The target was a pseudouridine synthase from Gammaproteobacteria, or possibly one domain of it; enzymes of this family convert uridine in RNA to pseudouridine. The site comprised an exposed β-strand edge, the adjoining sheet face and a nearby helix and loop.

Target sequence: AGQEMSKTYHAIVRGWREEAGELDYALKVELDKIADKFASQEKEAQDAITLYKPLAKVEVPYSTGKFPTTRYGLMELKPKTGRKHQLRRHMAHLRHPIVGDTTHGDGKHNKLFREEFDAPRLLLHASELRFVHPYTQQEVVIRA

Starting 70-residue minibinder: QRWRFYFNDNEDLEELAAAAKKSGDPKTAVALLIAAFMHRTGWRVKYIKKFVKKDPEIRRVFERIERRRR

Backbone model:
């Protein structure tokens, strides 16, 4: 039942991706917040898998650098694992940082959304949880 | 073709995107992306309410989407 849980998130990201896909990319535990006593521990990357699906995209004539336009997309994200900041880190790895992410994102795009659209928050949010009830064997869907 | 938007799997948002595309305003395109995000998540973005009040075209789009939410 727990292994059959499906979590769905949505995010606004920088850039476009044309096709749905799967990112299977292990993520290391962040060392900066671990005390010195733990610095000698093995810091192996942990399995992390995220399914992504582009749902909408826009391109606007607003420059944040040398390019004359900027691209944003709406992504459906389904993490298959639950690593710390997995979706934020995976999307940054794909070079589609989530808008509003001050740790893994791009400050120029965050500033643009804050100032032009009054949207200063991380644009990543859970939208759905699905699982099979262990006793009834019926699918339960919880939507936000 | 400086601004384009596609809403692949929601007829209401596709209809609104088509109508709003005629505006030609890139703020409308980004506002629609934010509206699609809110539609999918149920998230009430306090700051977007302020933005909606400032721009009549974006307000009209948002009000249409809100009327179609169930």
């Amino acid at each position: 039942a727990g292994q059959e849980m499906s979590k769905t998130y949505h995010a606004i990201v920088r850039g476009w991706r044309e096709e749905a896909g799967e990112l299977d990319y292990a993520l290391k535990v962040e060392l900066d917040k671990i005390a010195d006593k733990f610095a000698s521990q093995e810091k192996e990357a942990q399995d992390a898998i995220t399914l992504y699906k582009p749902l909408a995209k826009v391109e606007v004539p607003y420059s944040t650098g040398k390019f004359p336009t900027t691209r944003y997309g709406l992504m459906e994200l389904k993490p298959k694992t639950g690593r710390k900041h997995q979706l934020r880190r995976h999307m940054a790895h794909l070079r589609h940082p989530i808008v509003g992410d001050t740790t893994h994102g791009d400050g120029k795009h965050n500033k643009l959304f804050r100032e032009e659209f009054d949207a200063p928050r991380l644009l990543l949010h859970a939208s759905e949880l699905r699982f099979v009830h262990p006793y009834t064997q019926q699918e339960v869907v919880i939507r936000a | 073709q400086r601004w384009r938007f596609y809403f692949n799997d929601n007829e209401d948002l596709e209809e609104l995107a088509a109508a709003a595309k005629k505006s030609g305003d890139p703020k409308t395109a980004v506002a629609l992306l934010i509206a699609a995000f809110m539609h999918r998540t149920g998230w009430r973005v306090k700051y977007i309410k302020k933005f909606v009040k400032k721009d009549p075209e974006i307000r009209r789009v948002f009000e249409r989407i809100e009327r179609r939410r169930r």

All structures and binding changes reported here were computational predictions, not experimental observations. The binder's first strand paired with target L55 to E59, its second helix lay across the sheet face, and its third helix approached target F117 to P120. Each design added mutations to the reference, the best binder so far.

The first design, L33W+T41F, enlarged two residues of the second helix. L33 had sat among target I12, A56, V58, Y72, G73 and L74, and T41 against target H10 and H125. Introduced into the reference, the pair produced a loss in predicted binding. No reliable pose emerged, and crowding by either ring was a possible cause.

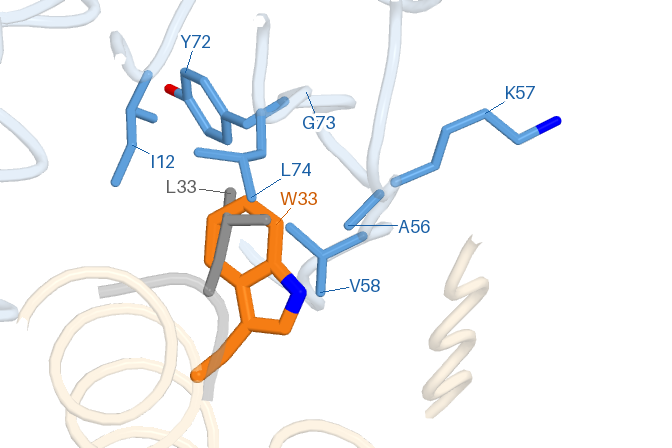
L33W near target I12, A56, V58 and L74, with the old side chain gray, the new one orange and target residues blue. Only one of the repeated predictions is pictured each time, with dashes for its possible hydrogen bonds; a bond that most other predictions lack is treated as absent in the text.

Y47E replaced a third-helix tyrosine that rested against target D118 and P120. Introducing it left predicted binding essentially intact. The glutamate still touched target D118, suggesting that the ring contributed little at this stage.

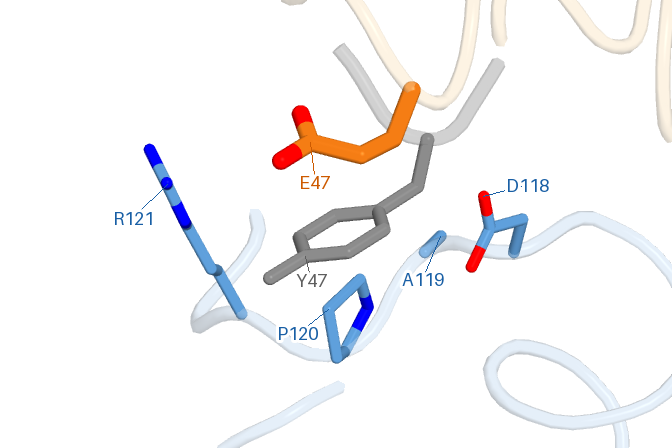
Y47E beside target D118, P120 and R121.

V30W+L33Y altered the second helix, where V30 met target V60, F113 and F117 and L33 occupied the neighboring hydrophobic patch. In this variant, predicted binding was far weaker than in the reference. The complex could not be modelled with confidence. Both designs with an aromatic at binder position 33 had now lost ground, consistent with limited room, although neither isolated that change.

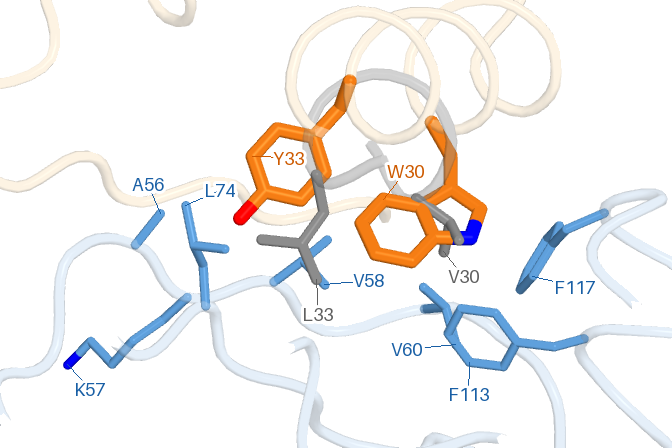
V30W+L33Y with target A56, V58, V60, L74, F113 and F117.

F7L+Y47F changed a strand residue touching target A56 and the tyrosine beside target D118 and P120. Predicted binding under these mutations was preserved. Binder L7 kept the A56 contact, and F47 lay against target F117 and D118. A smaller hydrophobic side chain apparently sufficed at position 7.

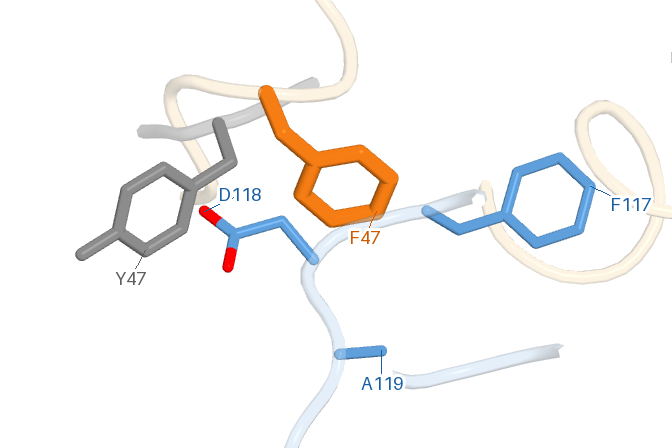
Y47F near target F117, D118 and A119, with the old binder laid onto the new pose.

P26G+F37M removed two rings from the second helix. P26 had touched target V60 and P61, while F37 filled a pocket lined by target H10, A11, I12, L74, L123, L124 and H125. The pair greatly weakened the predicted interaction and left the pose uncertain. Glycine may have loosened the helix, or methionine may have filled the pocket poorly.

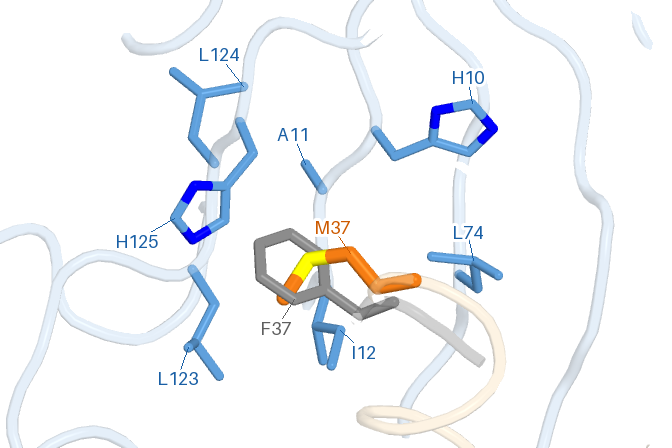
F37M among target H10, I12, L74 and L123 to H125.

N8M+K27V replaced an asparagine whose backbone hydrogen-bonded to target L55 and a lysine lying against target F117. In silico, the combination lowered affinity. No dependable pose was obtained. The polar asparagine may have suited the end of the strand, and valine is a poor helix former, but the effects could not be separated.

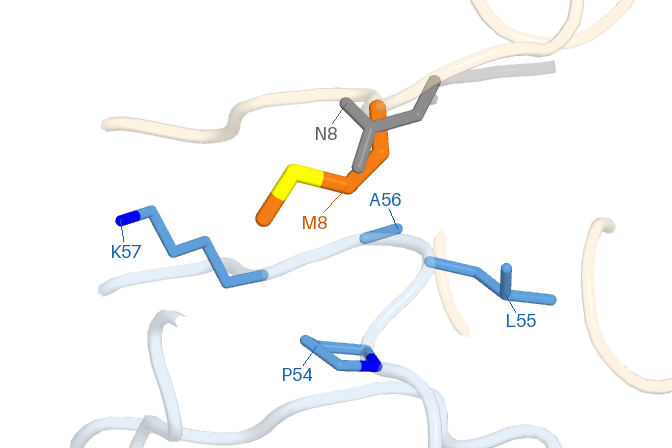
N8M alongside target P54 to K57.

W3F+F37W+W43H exchanged the binder aromatics that touched, respectively, target V60, the pocket around target H10 and L123, and target R121, L123 and H125. Together they produced a gain in predicted binding, and this design became the reference. Binder W37 retained the pocket contacts and added hydrogen bonds to the backbone of target H10 and L123, while F3 stayed on target V60 and H43 kept only target H125. An indole offers a polar NH that phenylalanine lacks, a plausible but unisolated source of the gain.

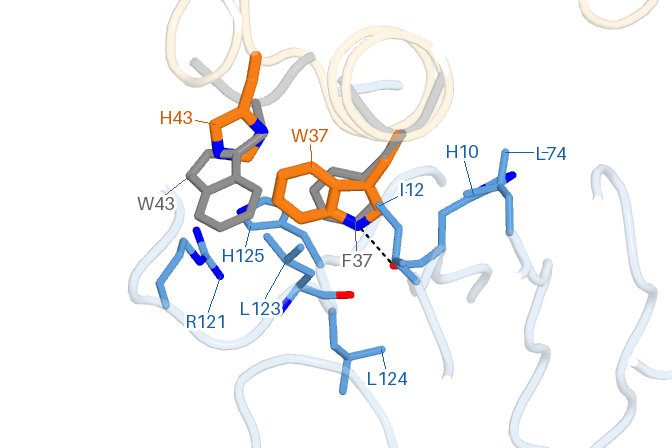
F37W+W43H with target H10, I12, L74, R121, L123 and H125.

Y6H+R40L changed a strand tyrosine that touched target W16 and K57 and an arginine hydrogen-bonded to target H10. Introducing both left predicted binding about the same. The backbone of binder H6 bonded to target L55 instead of K57, and L40 touched target H10 without a hydrogen bond, so the arginine's bond appeared dispensable.

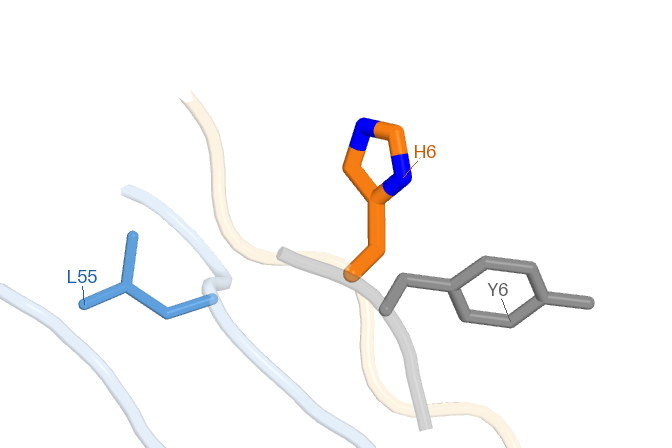
Y6H near target L55, with the old binder laid onto the new pose.

F5L+Y6H paired the same histidine with a change to the phenylalanine against target V58. In this variant, predicted binding was stronger, and it became the reference. Binder L5 kept the V58 contact, H6 maintained backbone pairing with target K57, and M38 reached target P120. Because Y6H had brought no gain alongside R40L, a better fit of leucine was plausible, although F5L was never tested alone.

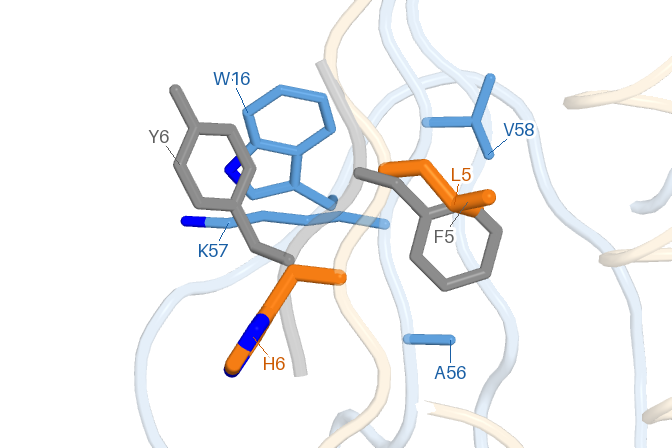
F5L+Y6H with target W16, A56, K57 and V58.

W37F+R40Y+F51Y altered the pocket tryptophan, the arginine against target H10 and a third-helix residue grazing target E116 and F117. Predicted binding under the three mutations was preserved. Binder F37 occupied the pocket without a hydrogen bond, Y40 spread across target H10, L55 and L74, and Y51 made no lasting contact. Either phenylalanine was adequate or the other changes compensated for it.

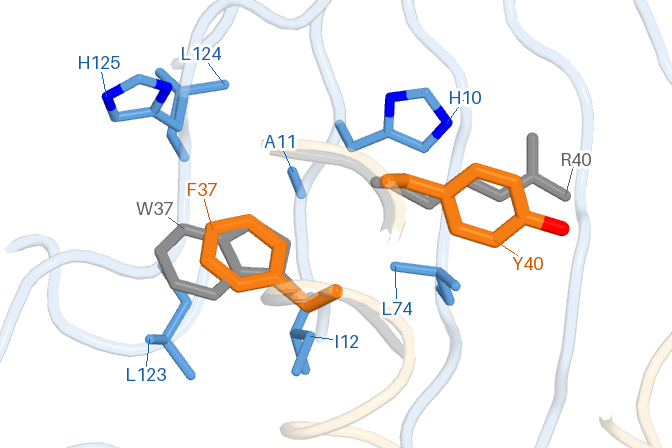
W37F+R40Y with target H10, I12, L74 and L123 to H125.

A29M+R40Y combined the same replacement beside target H10 with enlargement of an alanine just within reach of target V58 and V60. The pair weakened the predicted interaction. Binder Y40 repeated its contacts and M29 met target V58, but W37 and M38 lost target P120. As R40Y had appeared in a neutral design, methionine disturbing the seating of the helix was the likelier explanation.

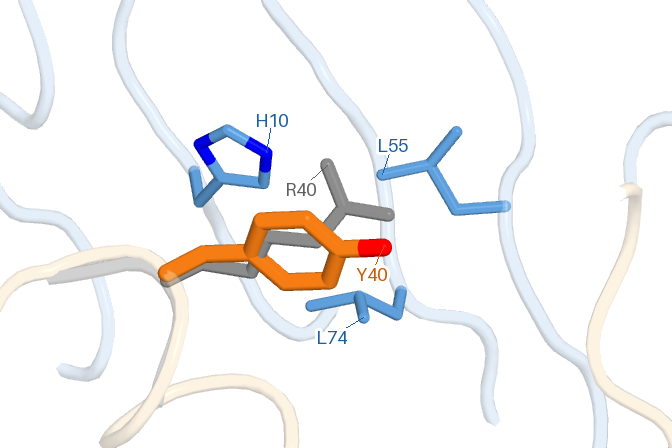
R40Y with target H10, L55 and L74.

A36V enlarged a second-helix alanine that only brushed target L74. In silico, it raised affinity, and the design became the reference. The valine also made only marginal contact with L74, and binder L33 lost target Y72, so the contacts did not explain the gain.

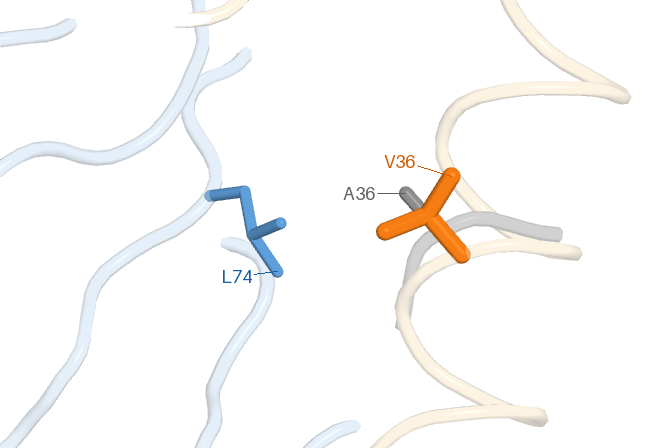
A36V beside target L74.

R2Y+W37I changed a loop residue at the edge of target P61 and the tryptophan bonded to target H10 and L123. Introduced into the reference, the pair produced a large loss in predicted binding, with no credible pose. As with F37M, removal of the pocket aromatic accompanied a steep decline, suggesting a need for a broad, flat ring, although both designs carried a second mutation.

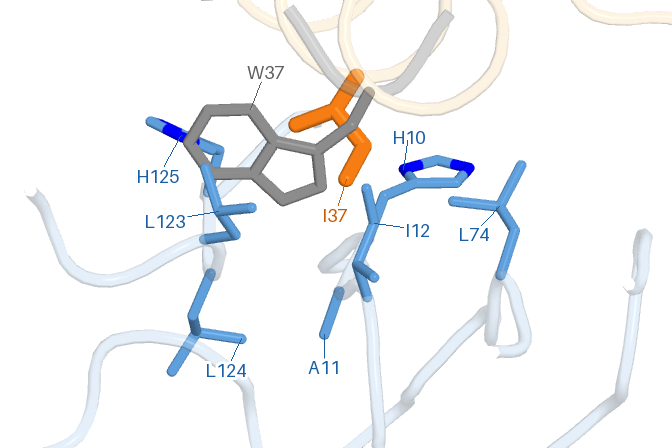
W37I among target H10, I12, L74 and L123 to H125.

F3H+R4K+A31V affected binder F3 against target V60, A31 against target F117, and R4, which touched target W16 and held target E59 through a salt bridge and backbone pairing. Introducing them lowered predicted binding. Neither H3 nor K4 kept a consistent contact, and V31 only skimmed F117. This end of the strand had probably come loose, despite lysine preserving the charge.

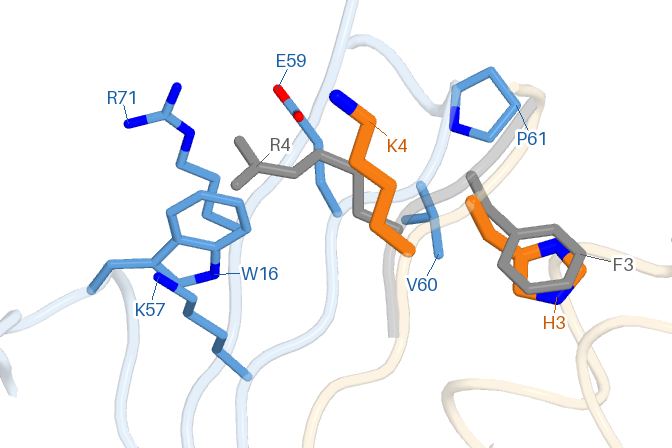
F3H+R4K near target W16, E59, V60 and R71.

A31Y+F51Y placed tyrosines at two binder positions that both touched target F117. In this variant, predicted binding was stronger, and it became the reference. Y31 lay against F117, and the Y51 hydroxyl probably supplied the new hydrogen bond to target D118. Binder K27 and H43 also gained hydrogen bonds to target E116 and R121, respectively. F51Y had made no lasting contact earlier, so its role may have depended on Y31 or other differences between the designs.

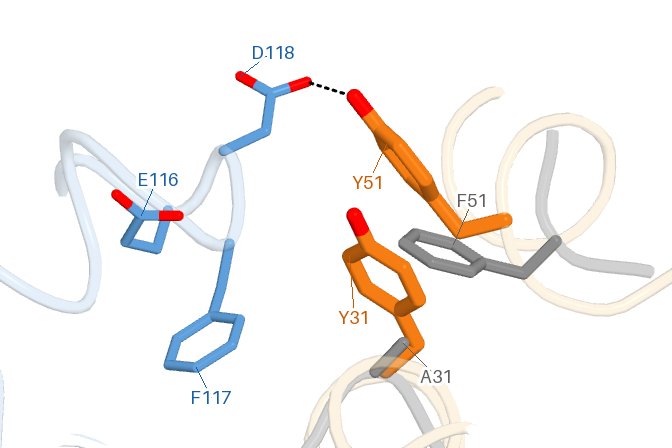
A31Y+F51Y with target E116, F117 and D118.

Q1P+M38L+R70Q changed binder Q1 and M38, then without stable target contacts, and R70, which grazed target R143 and A144. Predicted binding under these mutations was preserved. P1 touched target P61, while L38 and Q70 stayed largely clear of the target, as expected of peripheral positions.

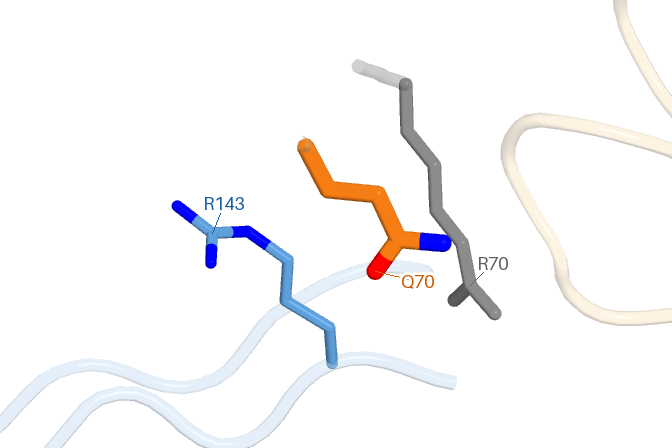
R70Q near target R143, with the old binder laid onto the new pose.

R2N+K21V replaced the arginine at the edge of target P61 and a first-helix lysine outside the interface. The pair greatly weakened the predicted interaction. Neither new residue engaged the target further, yet binder I34 lost target I12, and Y47 and Y51 lost their hydrogen bonds to target F117 and D118. The effect therefore seemed indirect.

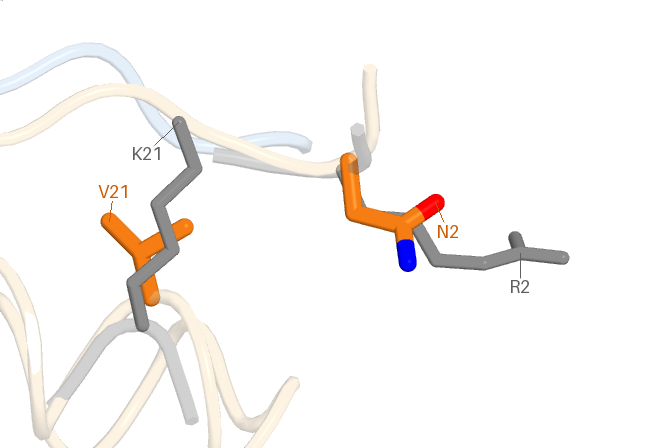
R2N+K21V, with no target residue close enough to be drawn.

R2N was next introduced alone at the same marginal contact with target P61. In silico, it did not appreciably alter affinity, and the asparagine remained peripheral. This implicated K21V, alone or in combination, in the preceding loss, perhaps because valine destabilized the binder's first helix.

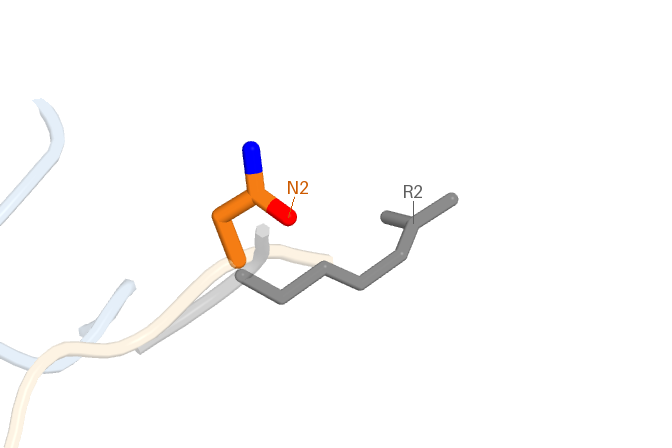
R2N, with no target residue close enough to be drawn.

L5R+Y47E put charges in place of the leucine against target V58 and the tyrosine that touched target D118 and bonded to the backbone of target F117. Together they produced a loss in predicted binding. The pose shifted: binder R5 and E47 only brushed target E128 and R121, respectively, F3 left target V60, and R4 lost its backbone bond to target E59. Since Y47E had been tolerated earlier, arginine at a hydrophobic position was the likelier cause, although Y47 had since acquired its hydrogen bond.

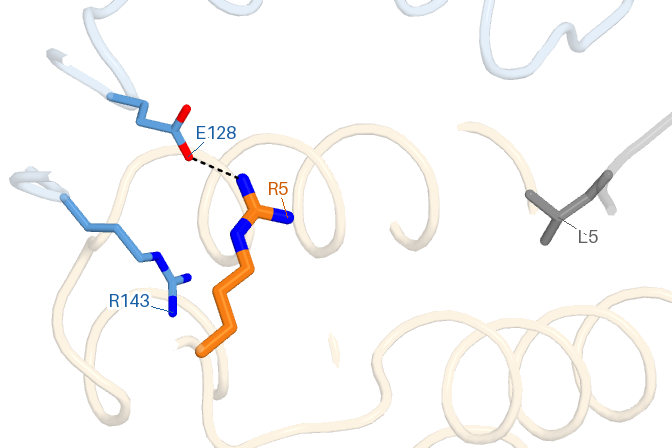
L5R near target E128 and R143, with the old binder laid onto the new pose.

The best design overall was the reference established by A31Y+F51Y, carrying W3F+F5L+Y6H+A31Y+A36V+F37W+W43H+F51Y. Its predicted binding was far better than that of the starting binder, and its interface was modelled with confidence.

Final sequence: QRFRLHFNDNEDLEELAAAAKKSGDPKTAVYLLIAVWMHRTGHRVKYIKKYVKKDPEIRRVFERIERRRR

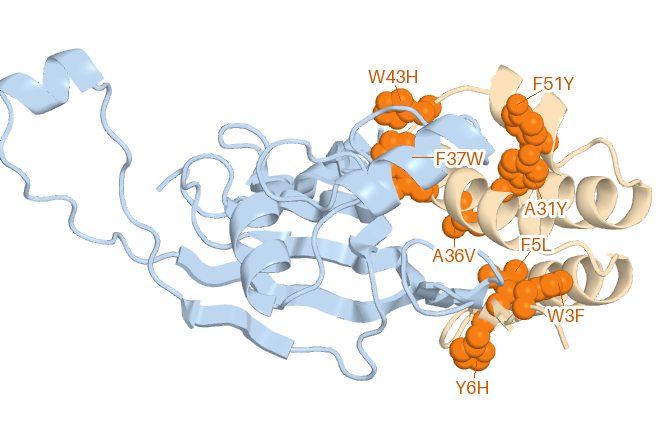
The final complex, with the target pale blue, the binder pale orange and side chains that differ from the start shown as orange spheres.

Against this target, the predictions favored a binder strand paired with target L55, K57 and E59, with hydrophobic residues at binder positions 3, 5 and 7 and arginine at 4 for the salt bridge to target E59. On the second helix, they favored an aromatic at 37, with tryptophan able to bond to the backbone of target H10 and L123. Aliphatic residues at binder positions 30, 33 and 34 covered target I12, V60, F113 and F117, and valine was preferred to alanine at 36. Binder Y31, Y47 and Y51 engaged target F117 and D118, and H43 met target R121 and H125, while positions 40 and 47 accepted varied side chains in some designs.

The predictions argued against aromatics at binder positions 30 and 33, a non-aromatic residue at 37, methionine at 29, polar or charged residues at 3 and 5, and glycine or valine at helical positions 26, 27 and 21, even though the last lay outside the interface. Most of these preferences were inferred from combined mutations and remained provisional for any single position.